# Fitting a nanobody to a DUF4325 domain

A surface that mixes oily and charged side chains poses a double problem. A binder must cover the hydrophobic groups closely enough to displace water, yet leave no buried charge without a partner. The target here, a DUF4325 domain-containing protein from Pseudomonadota, presented such a surface, with leucine and methionine lying among lysines and acidic residues.

Target sequence: MSDVFLAKEFSRHPAGRYKKDGPYSGELFREKYLIPAVDHREAIVVHLDGARGYGSSFLEEAFGGLVRMYSKETVEKFILLDSRDDNLLQRIKSYMQNAKGSDTSPKTRWFGV

Starting nanobody (VHH): QVQLVETGGGLVQTGGSLRLSCKASGRTFLIKTMGWFRQAPGKERDFVAKISWLLDTTTYADSVKGRFTISRDNASNMVYLLMNNLKPEDTAVYYCAAEVFTRSRGGGLEPYDYWGQGTQVTVSS

None of these binders was made or assayed, and all structures and binding effects were computed. Residues are numbered sequentially along each chain, without an antibody numbering scheme. A script chose the replacements, applying each pair to the best design so far.

## Candidate 1: L55W and D56H

In the nanobody's CDR2, L55 lay against target K72, E76, M96 and Q97, while D56 formed a salt bridge with target K93. The binder bearing L55W and D56H was predicted to stick far less well than the starting design.

Tryptophan kept those neighbors and hydrogen-bonded to the backbone of target K72, but histidine only grazed K93, and binder L54 lost target L81. The missing charge pair and crowding by the larger ring may both have contributed.

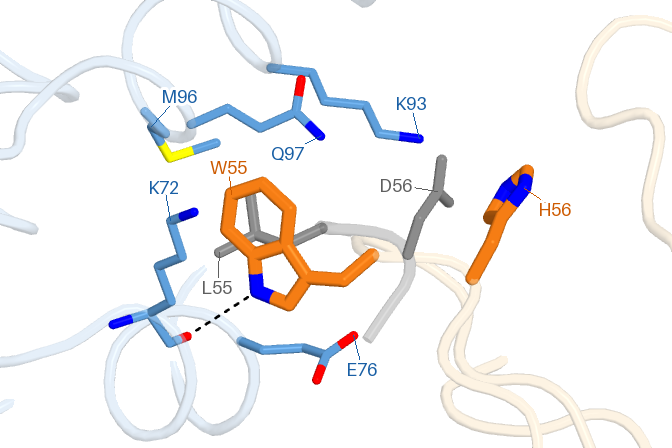
L55W and D56H beside target K72, E76, K93, M96 and Q97, with old side chains gray, new ones orange and target residues blue. Throughout, dashed lines are the polar contacts of just the one model drawn; the description keeps to bonds found in a majority of the models.

## Candidate 2: F29Y and L55V

F29, in CDR1, rested on target strand residues V45 and D82, while L55 faced the helices. Together, F29Y and L55V probably made a much worse binder.

The complex could not be modelled reliably. Valine is shorter than leucine and branches nearer the backbone, so it might have fitted poorly, although tyrosine's share was unknown.

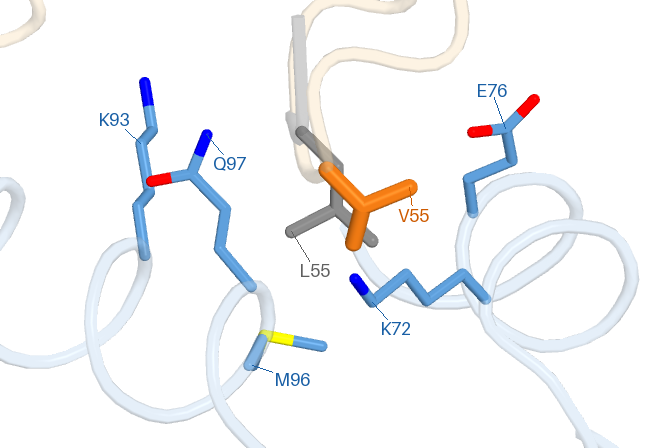
L55V near target K72, E76, K93, M96 and Q97.

## Candidate 3: L54R and F101K

L54 in CDR2 touched target E76, L81 and M96, and F101 in CDR3 touched target A43, K77 and L80. With L54R and F101K, predicted affinity fell steeply.

No dependable binding geometry emerged. Both replacements brought positive charge to partly hydrophobic surfaces, where shedding water would presumably be costly.

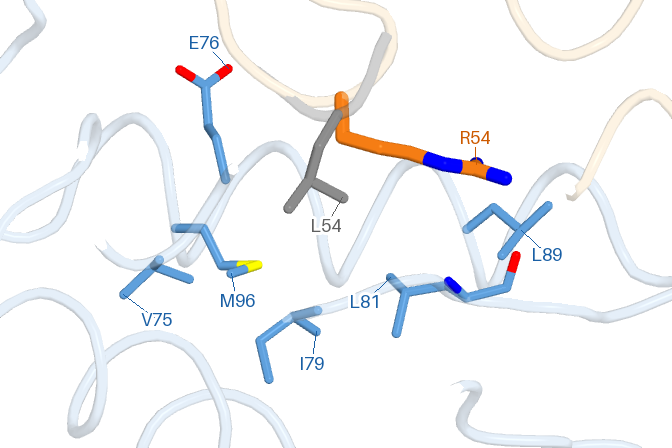
L54R, overlaid on the earlier design's pose, among target V75, E76, I79, L81, L89 and M96.

## Candidate 4: L55H and D56N

Besides its side-chain contacts, L55 hydrogen-bonded through its backbone to target E76 and Q97, next to the salt bridge made by D56. Judged against the best design so far, L55H with D56N conferred greatly diminished predicted binding.

The binder's placement became uncertain. Asparagine resembles aspartate in shape but lacks its charge, and histidine is more polar than leucine, so two kinds of attraction may have weakened at once.

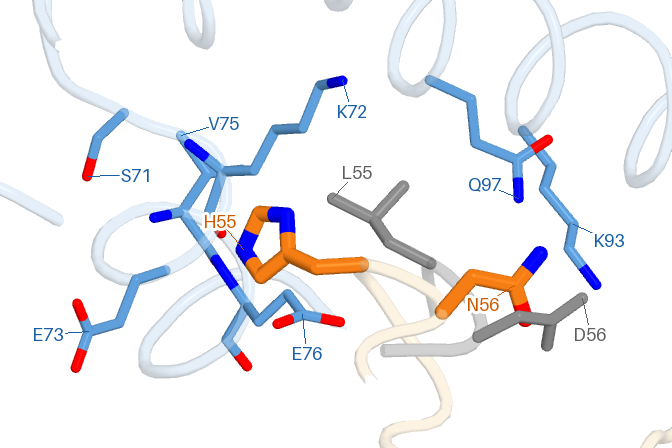
L55H and D56N, overlaid on the earlier design's pose, near target K72, E76, K93 and Q97.

## Candidate 5: D56E and T102I

D56 paired with target K93, whereas T102 in CDR3 had no persistent target contact. The binder bearing D56E and T102I was expected to hold less tightly.

Isoleucine also stayed clear of the target, and glutamate scarcely reached K93. Keeping the charge had not kept the salt bridge, perhaps because the extra methylene misplaced the carboxylate.

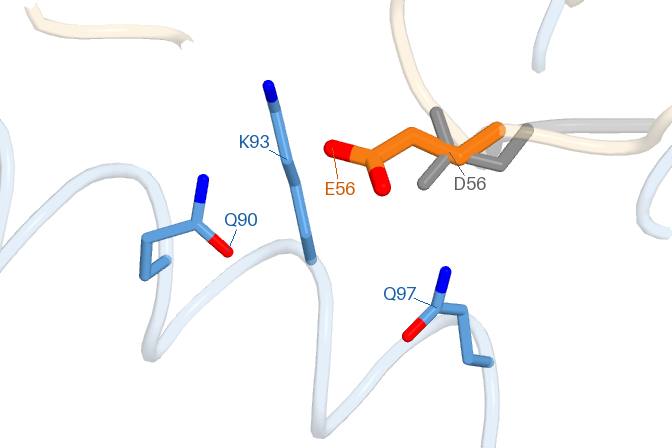
D56E beside target Q90, K93 and Q97.

## Candidate 6: L30G and F101Q

L30 in CDR1 touched the target's terminal M1, and F101 covered target A43, K77 and L80. The combination of L30G and F101Q was probably a far poorer binder.

The prediction settled on no convincing arrangement. Both replacements removed hydrophobic surface, and glycine may also have loosened CDR1.

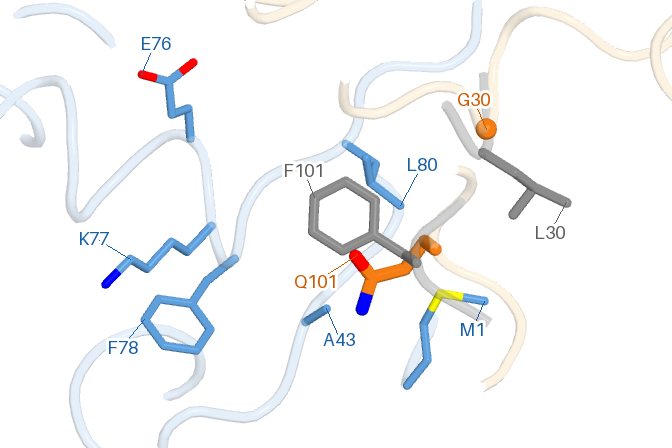
F101Q and L30G with target M1, A43, K77 and L80.

## Candidate 7: S52G and T102N

S52 in CDR2 hydrogen-bonded to target E76, while T102 had no regular partner. On introducing S52G and T102N, computed affinity decreased.

Glycine, having no hydroxyl, lost the bond. Asparagine reached target M1, but binder L30 left it. The likeliest cost was depriving the target's carboxylate of a hydrogen-bond donor.

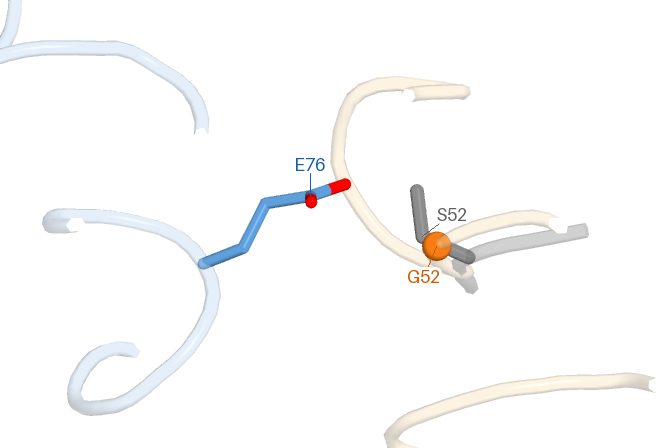
S52G beside target E76.

## Candidate 8: F29Y and L54F

F29 lay on target V45 and D82, and L54 on target E76, L81 and M96. Against the best design so far, F29Y with L54F gave much weaker predicted binding.

Tyrosine kept both contacts. F54 left E76 and met target L81, L89, I92, K93 and M96, while binder L55 lost its packing against target Q97. The larger ring may have shifted CDR2, so that touching more residues did not mean fitting better.

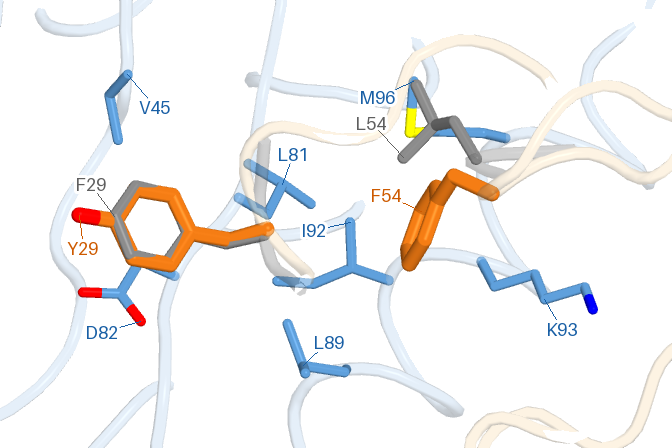
L54F and F29Y with target V45, L81, D82, L89, I92, K93 and M96.

## Candidate 9: S52G and F101M

S52 donated its hydrogen bond to target E76, and F101 sat against target A43, K77 and L80. The binder carrying S52G and F101M was modelled as sticking less well.

Methionine kept A43 and L80 and exchanged K77 for target M1. The backbone of binder D56 now bonded to E76, but L30 and L55 each lost a contact. As in candidate 7, the missing serine hydroxyl was a plausible cause.

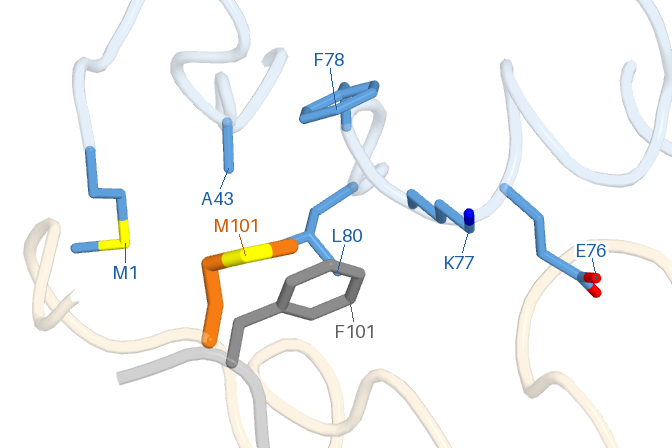
F101M near target M1, A43, K77 and L80.

## Candidate 10: L55S and F101W

L55 nestled among target K72, E76, M96 and Q97, while F101 covered the patch around target L80. L55S with F101W probably produced a much weaker binder.

The nanobody adopted a different pose. Serine touched target K72 and E73 and hydrogen-bonded to E76, while tryptophan met target L80 and K93. Shrinking one hydrophobic side chain and enlarging another may have undone the original fit.

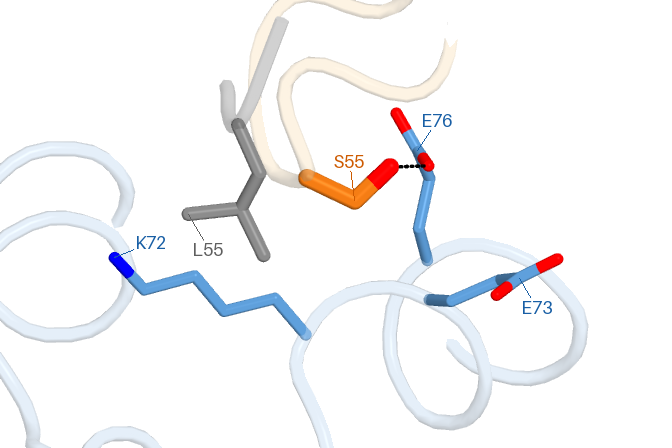
L55S near target K72, E73 and E76, with the old binder overlaid on the new pose.

## Candidate 11: S52L and D56Q

S52 and D56 supplied CDR2's polar side-chain links, to target E76 and K93 respectively. With S52L and D56Q, affinity was expected to drop sharply.

No trustworthy complex was obtained. Leucine's side chain cannot donate a hydrogen bond and glutamine cannot form a salt bridge, which probably left both target charges poorly matched.

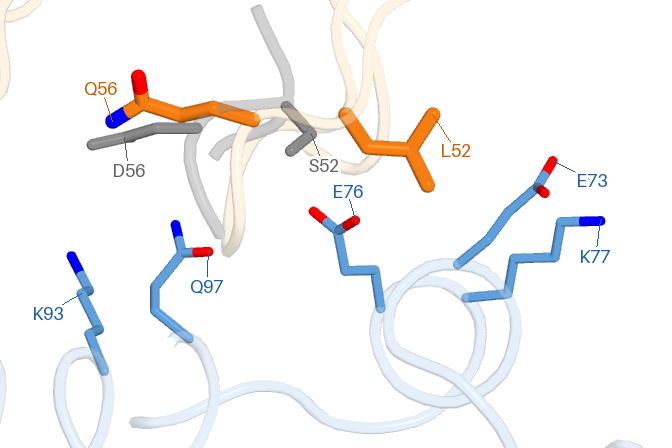
D56Q and S52L near target E76, K77, K93 and Q97.

## Candidate 12: F29K and L54N

F29 covered target V45 and D82, while L54 reached target E76, L81 and M96. Relative to the best design so far, F29K with L54N severely reduced predicted binding.

The binding mode was unresolved. Lysine might in principle have paired with D82, but exchanging two hydrophobic side chains for polar ones probably cost more than that could repay.

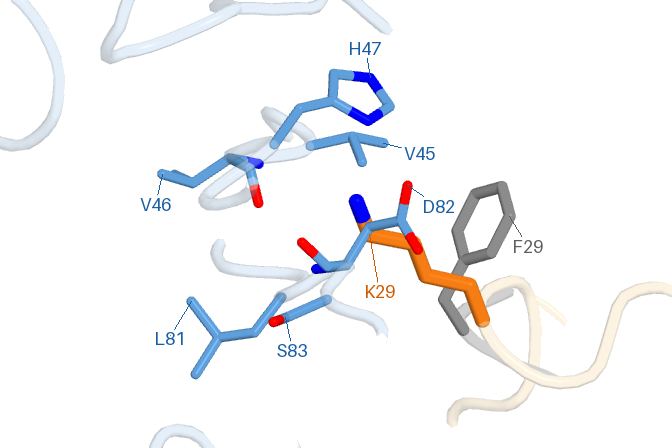
F29K, overlaid on the earlier design's pose, near target V45, H47 and D82.

## Candidate 13: F29Y and T33A

F29 touched target V45 and D82, whereas T33, also in CDR1, had no lasting target contact. The binder bearing F29Y and T33A was predicted to stick better, and became the best design so far.

Tyrosine added target H47, while alanine made no steady contact. In CDR3, R103 gained a salt bridge with target D3, and G107 and L109 reached target S2. Binder L30 lost target M1, and F101 lost target K77. Tyrosine's hydroxyl may have suited the polar surroundings of H47 and D82, implying that its partner replacements had hurt candidates 2 and 8. An indirect benefit from T33A was also possible.

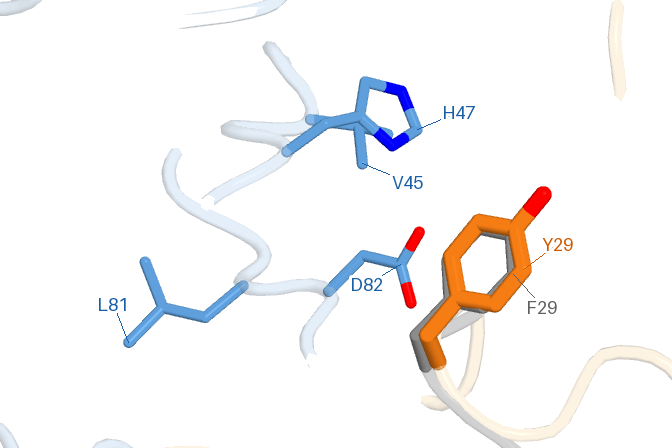
F29Y with target V45, H47, L81 and D82.

## Candidate 14: L30G and L55F

In the updated design, L30 rested on target L80, and L55 still touched target K72, E76, M96 and Q97. Adding L30G and L55F probably made binding far worse.

No pose could be assigned with confidence. Phenylalanine preserved hydrophobicity but not leucine's shape, and glycine removed a side chain altogether. Either could have been responsible.

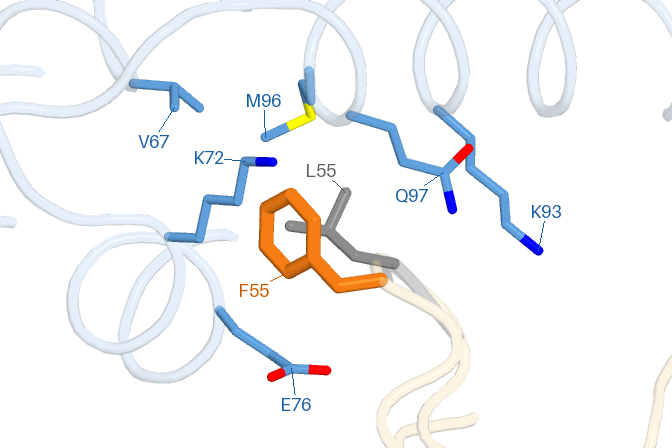
L55F among target K72, E76, K93, M96 and Q97.

## Candidate 15: L54A and F101L

L54 now contacted target V75, E76, L81 and M96, and F101 contacted target A43 and L80. With L54A and F101L, modelled affinity declined greatly.

The orientation on the target was indeterminate. Alanine probably left the hydrophobic site around L81 and M96 underfilled, though the effect of F101L could not be separated.

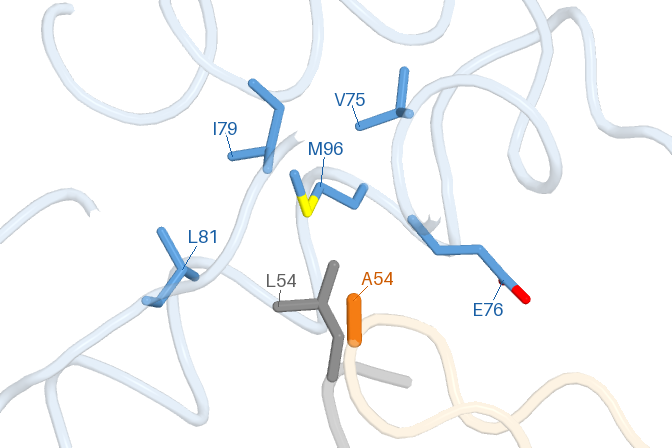
L54A near target V75, E76, I79, L81 and M96.

## Candidate 16: M34V and D113Y

Neither M34 in CDR1 nor D113 in CDR3 touched the target consistently. Judged against the best design so far, M34V with D113Y conferred improved predicted binding, and both were carried forward.

Neither new side chain made a steady contact either. Binder L30 and R103 packed against target M1 and F101 regained target K77, while G107 and L109 lost contacts. These exchanges did not explain the gain, which may have reflected altered support for the loops.

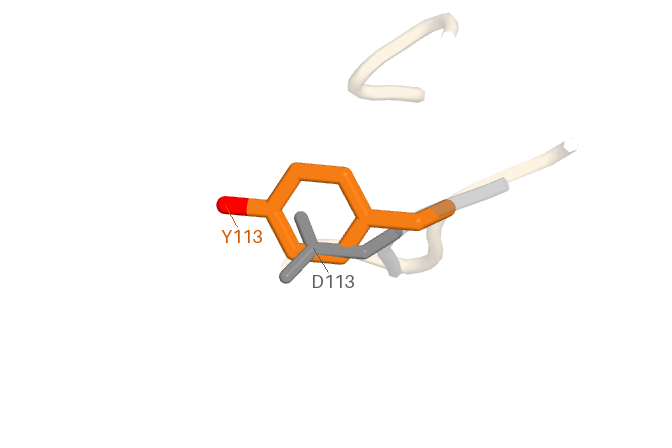
D113Y in the nanobody, with no target residue close enough to be drawn.

## Candidate 17: Y29F and L55N

Y29 touched target V45, H47 and D82, and L55 lay against target K72, E76 and M96. The binder bearing Y29F and L55N was expected to stick much less well.

The model offered no reliable docking. Because phenylalanine had been compatible with the starting pose, suspicion fell mainly on asparagine, a polar substitute for the leucine beside M96.

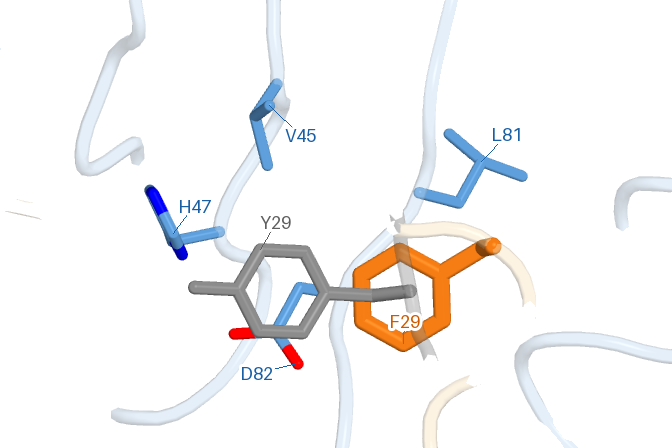
Y29F beside target V45, H47, L81 and D82.

## Candidate 18: K50L and F101A

K50 in CDR2 had no stable target contact, while F101 touched target A43, K77 and L80. K50L with F101A probably made a better binder, and both were kept.

Leucine packed against target W110, while alanine only brushed target M1 and L80. Binder K32 gained contacts with W110 and target K77, including a hydrogen bond to the latter's backbone, and L55 lost its backbone bond to target E76. Leucine plausibly offered tryptophan a better surface than charged lysine had, and alanine may have made room for K32. Neither replacement was tried alone.

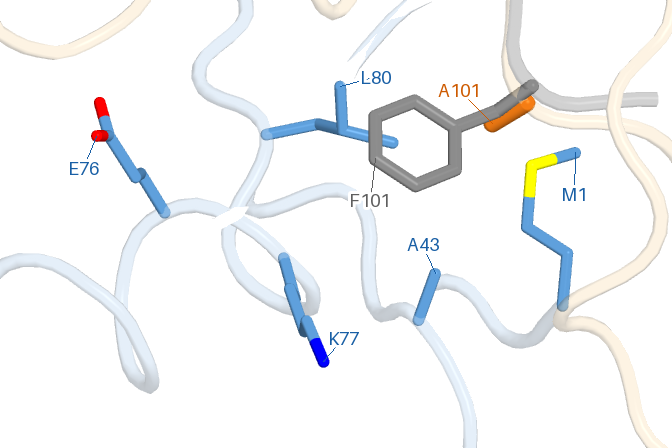
F101A near target M1, A43, K77 and L80.

## The resulting design

Candidate 18 was the best overall, carrying F29Y, T33A, M34V, K50L, F101A and D113Y. It was predicted to bind far better than the starting nanobody, with a confidently modelled interface.

Final sequence: QVQLVETGGGLVQTGGSLRLSCKASGRTYLIKAVGWFRQAPGKERDFVALISWLLDTTTYADSVKGRFTISRDNASNMVYLLMNNLKPEDTAVYYCAAEVATRSRGGGLEPYYYWGQGTQVTVSS

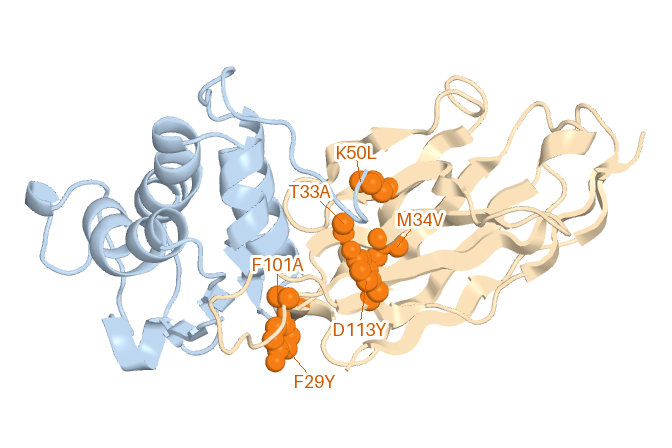
The final complex, with the target pale blue, the binder pale orange and side chains that differ from the start shown as orange spheres.

## What this target wants from a binder

The predictions favored leucines at binder positions 54 and 55, covering the surface around target L81 and M96, flanked by S52 for target E76 and D56 for target K93. Every candidate that altered one of these four fared worse, although replacements always came in pairs. In CDR1, they favored an aromatic residue at 29, with tyrosine reaching target V45, H47 and D82, and keeping leucine at 30.

The final model also engaged the target's hydrophobic tail. Binder K32, A33, L50, S52 and E99 surrounded target W110, while binder F37, A97, E99 and Y113 met target F111, and binder F47 met target V113. At the target's other end, D3 paired with binder R103. Position 101 needed no large ring, at least alongside L50.

On this evidence, the changes to avoid were resizing the CDR2 leucines or making them polar, removing the hydroxyl at 52, and neutralizing or lengthening the acid at 56. Each predicted gain left that core intact and included a replacement at a position that had not previously held a steady contact with the target.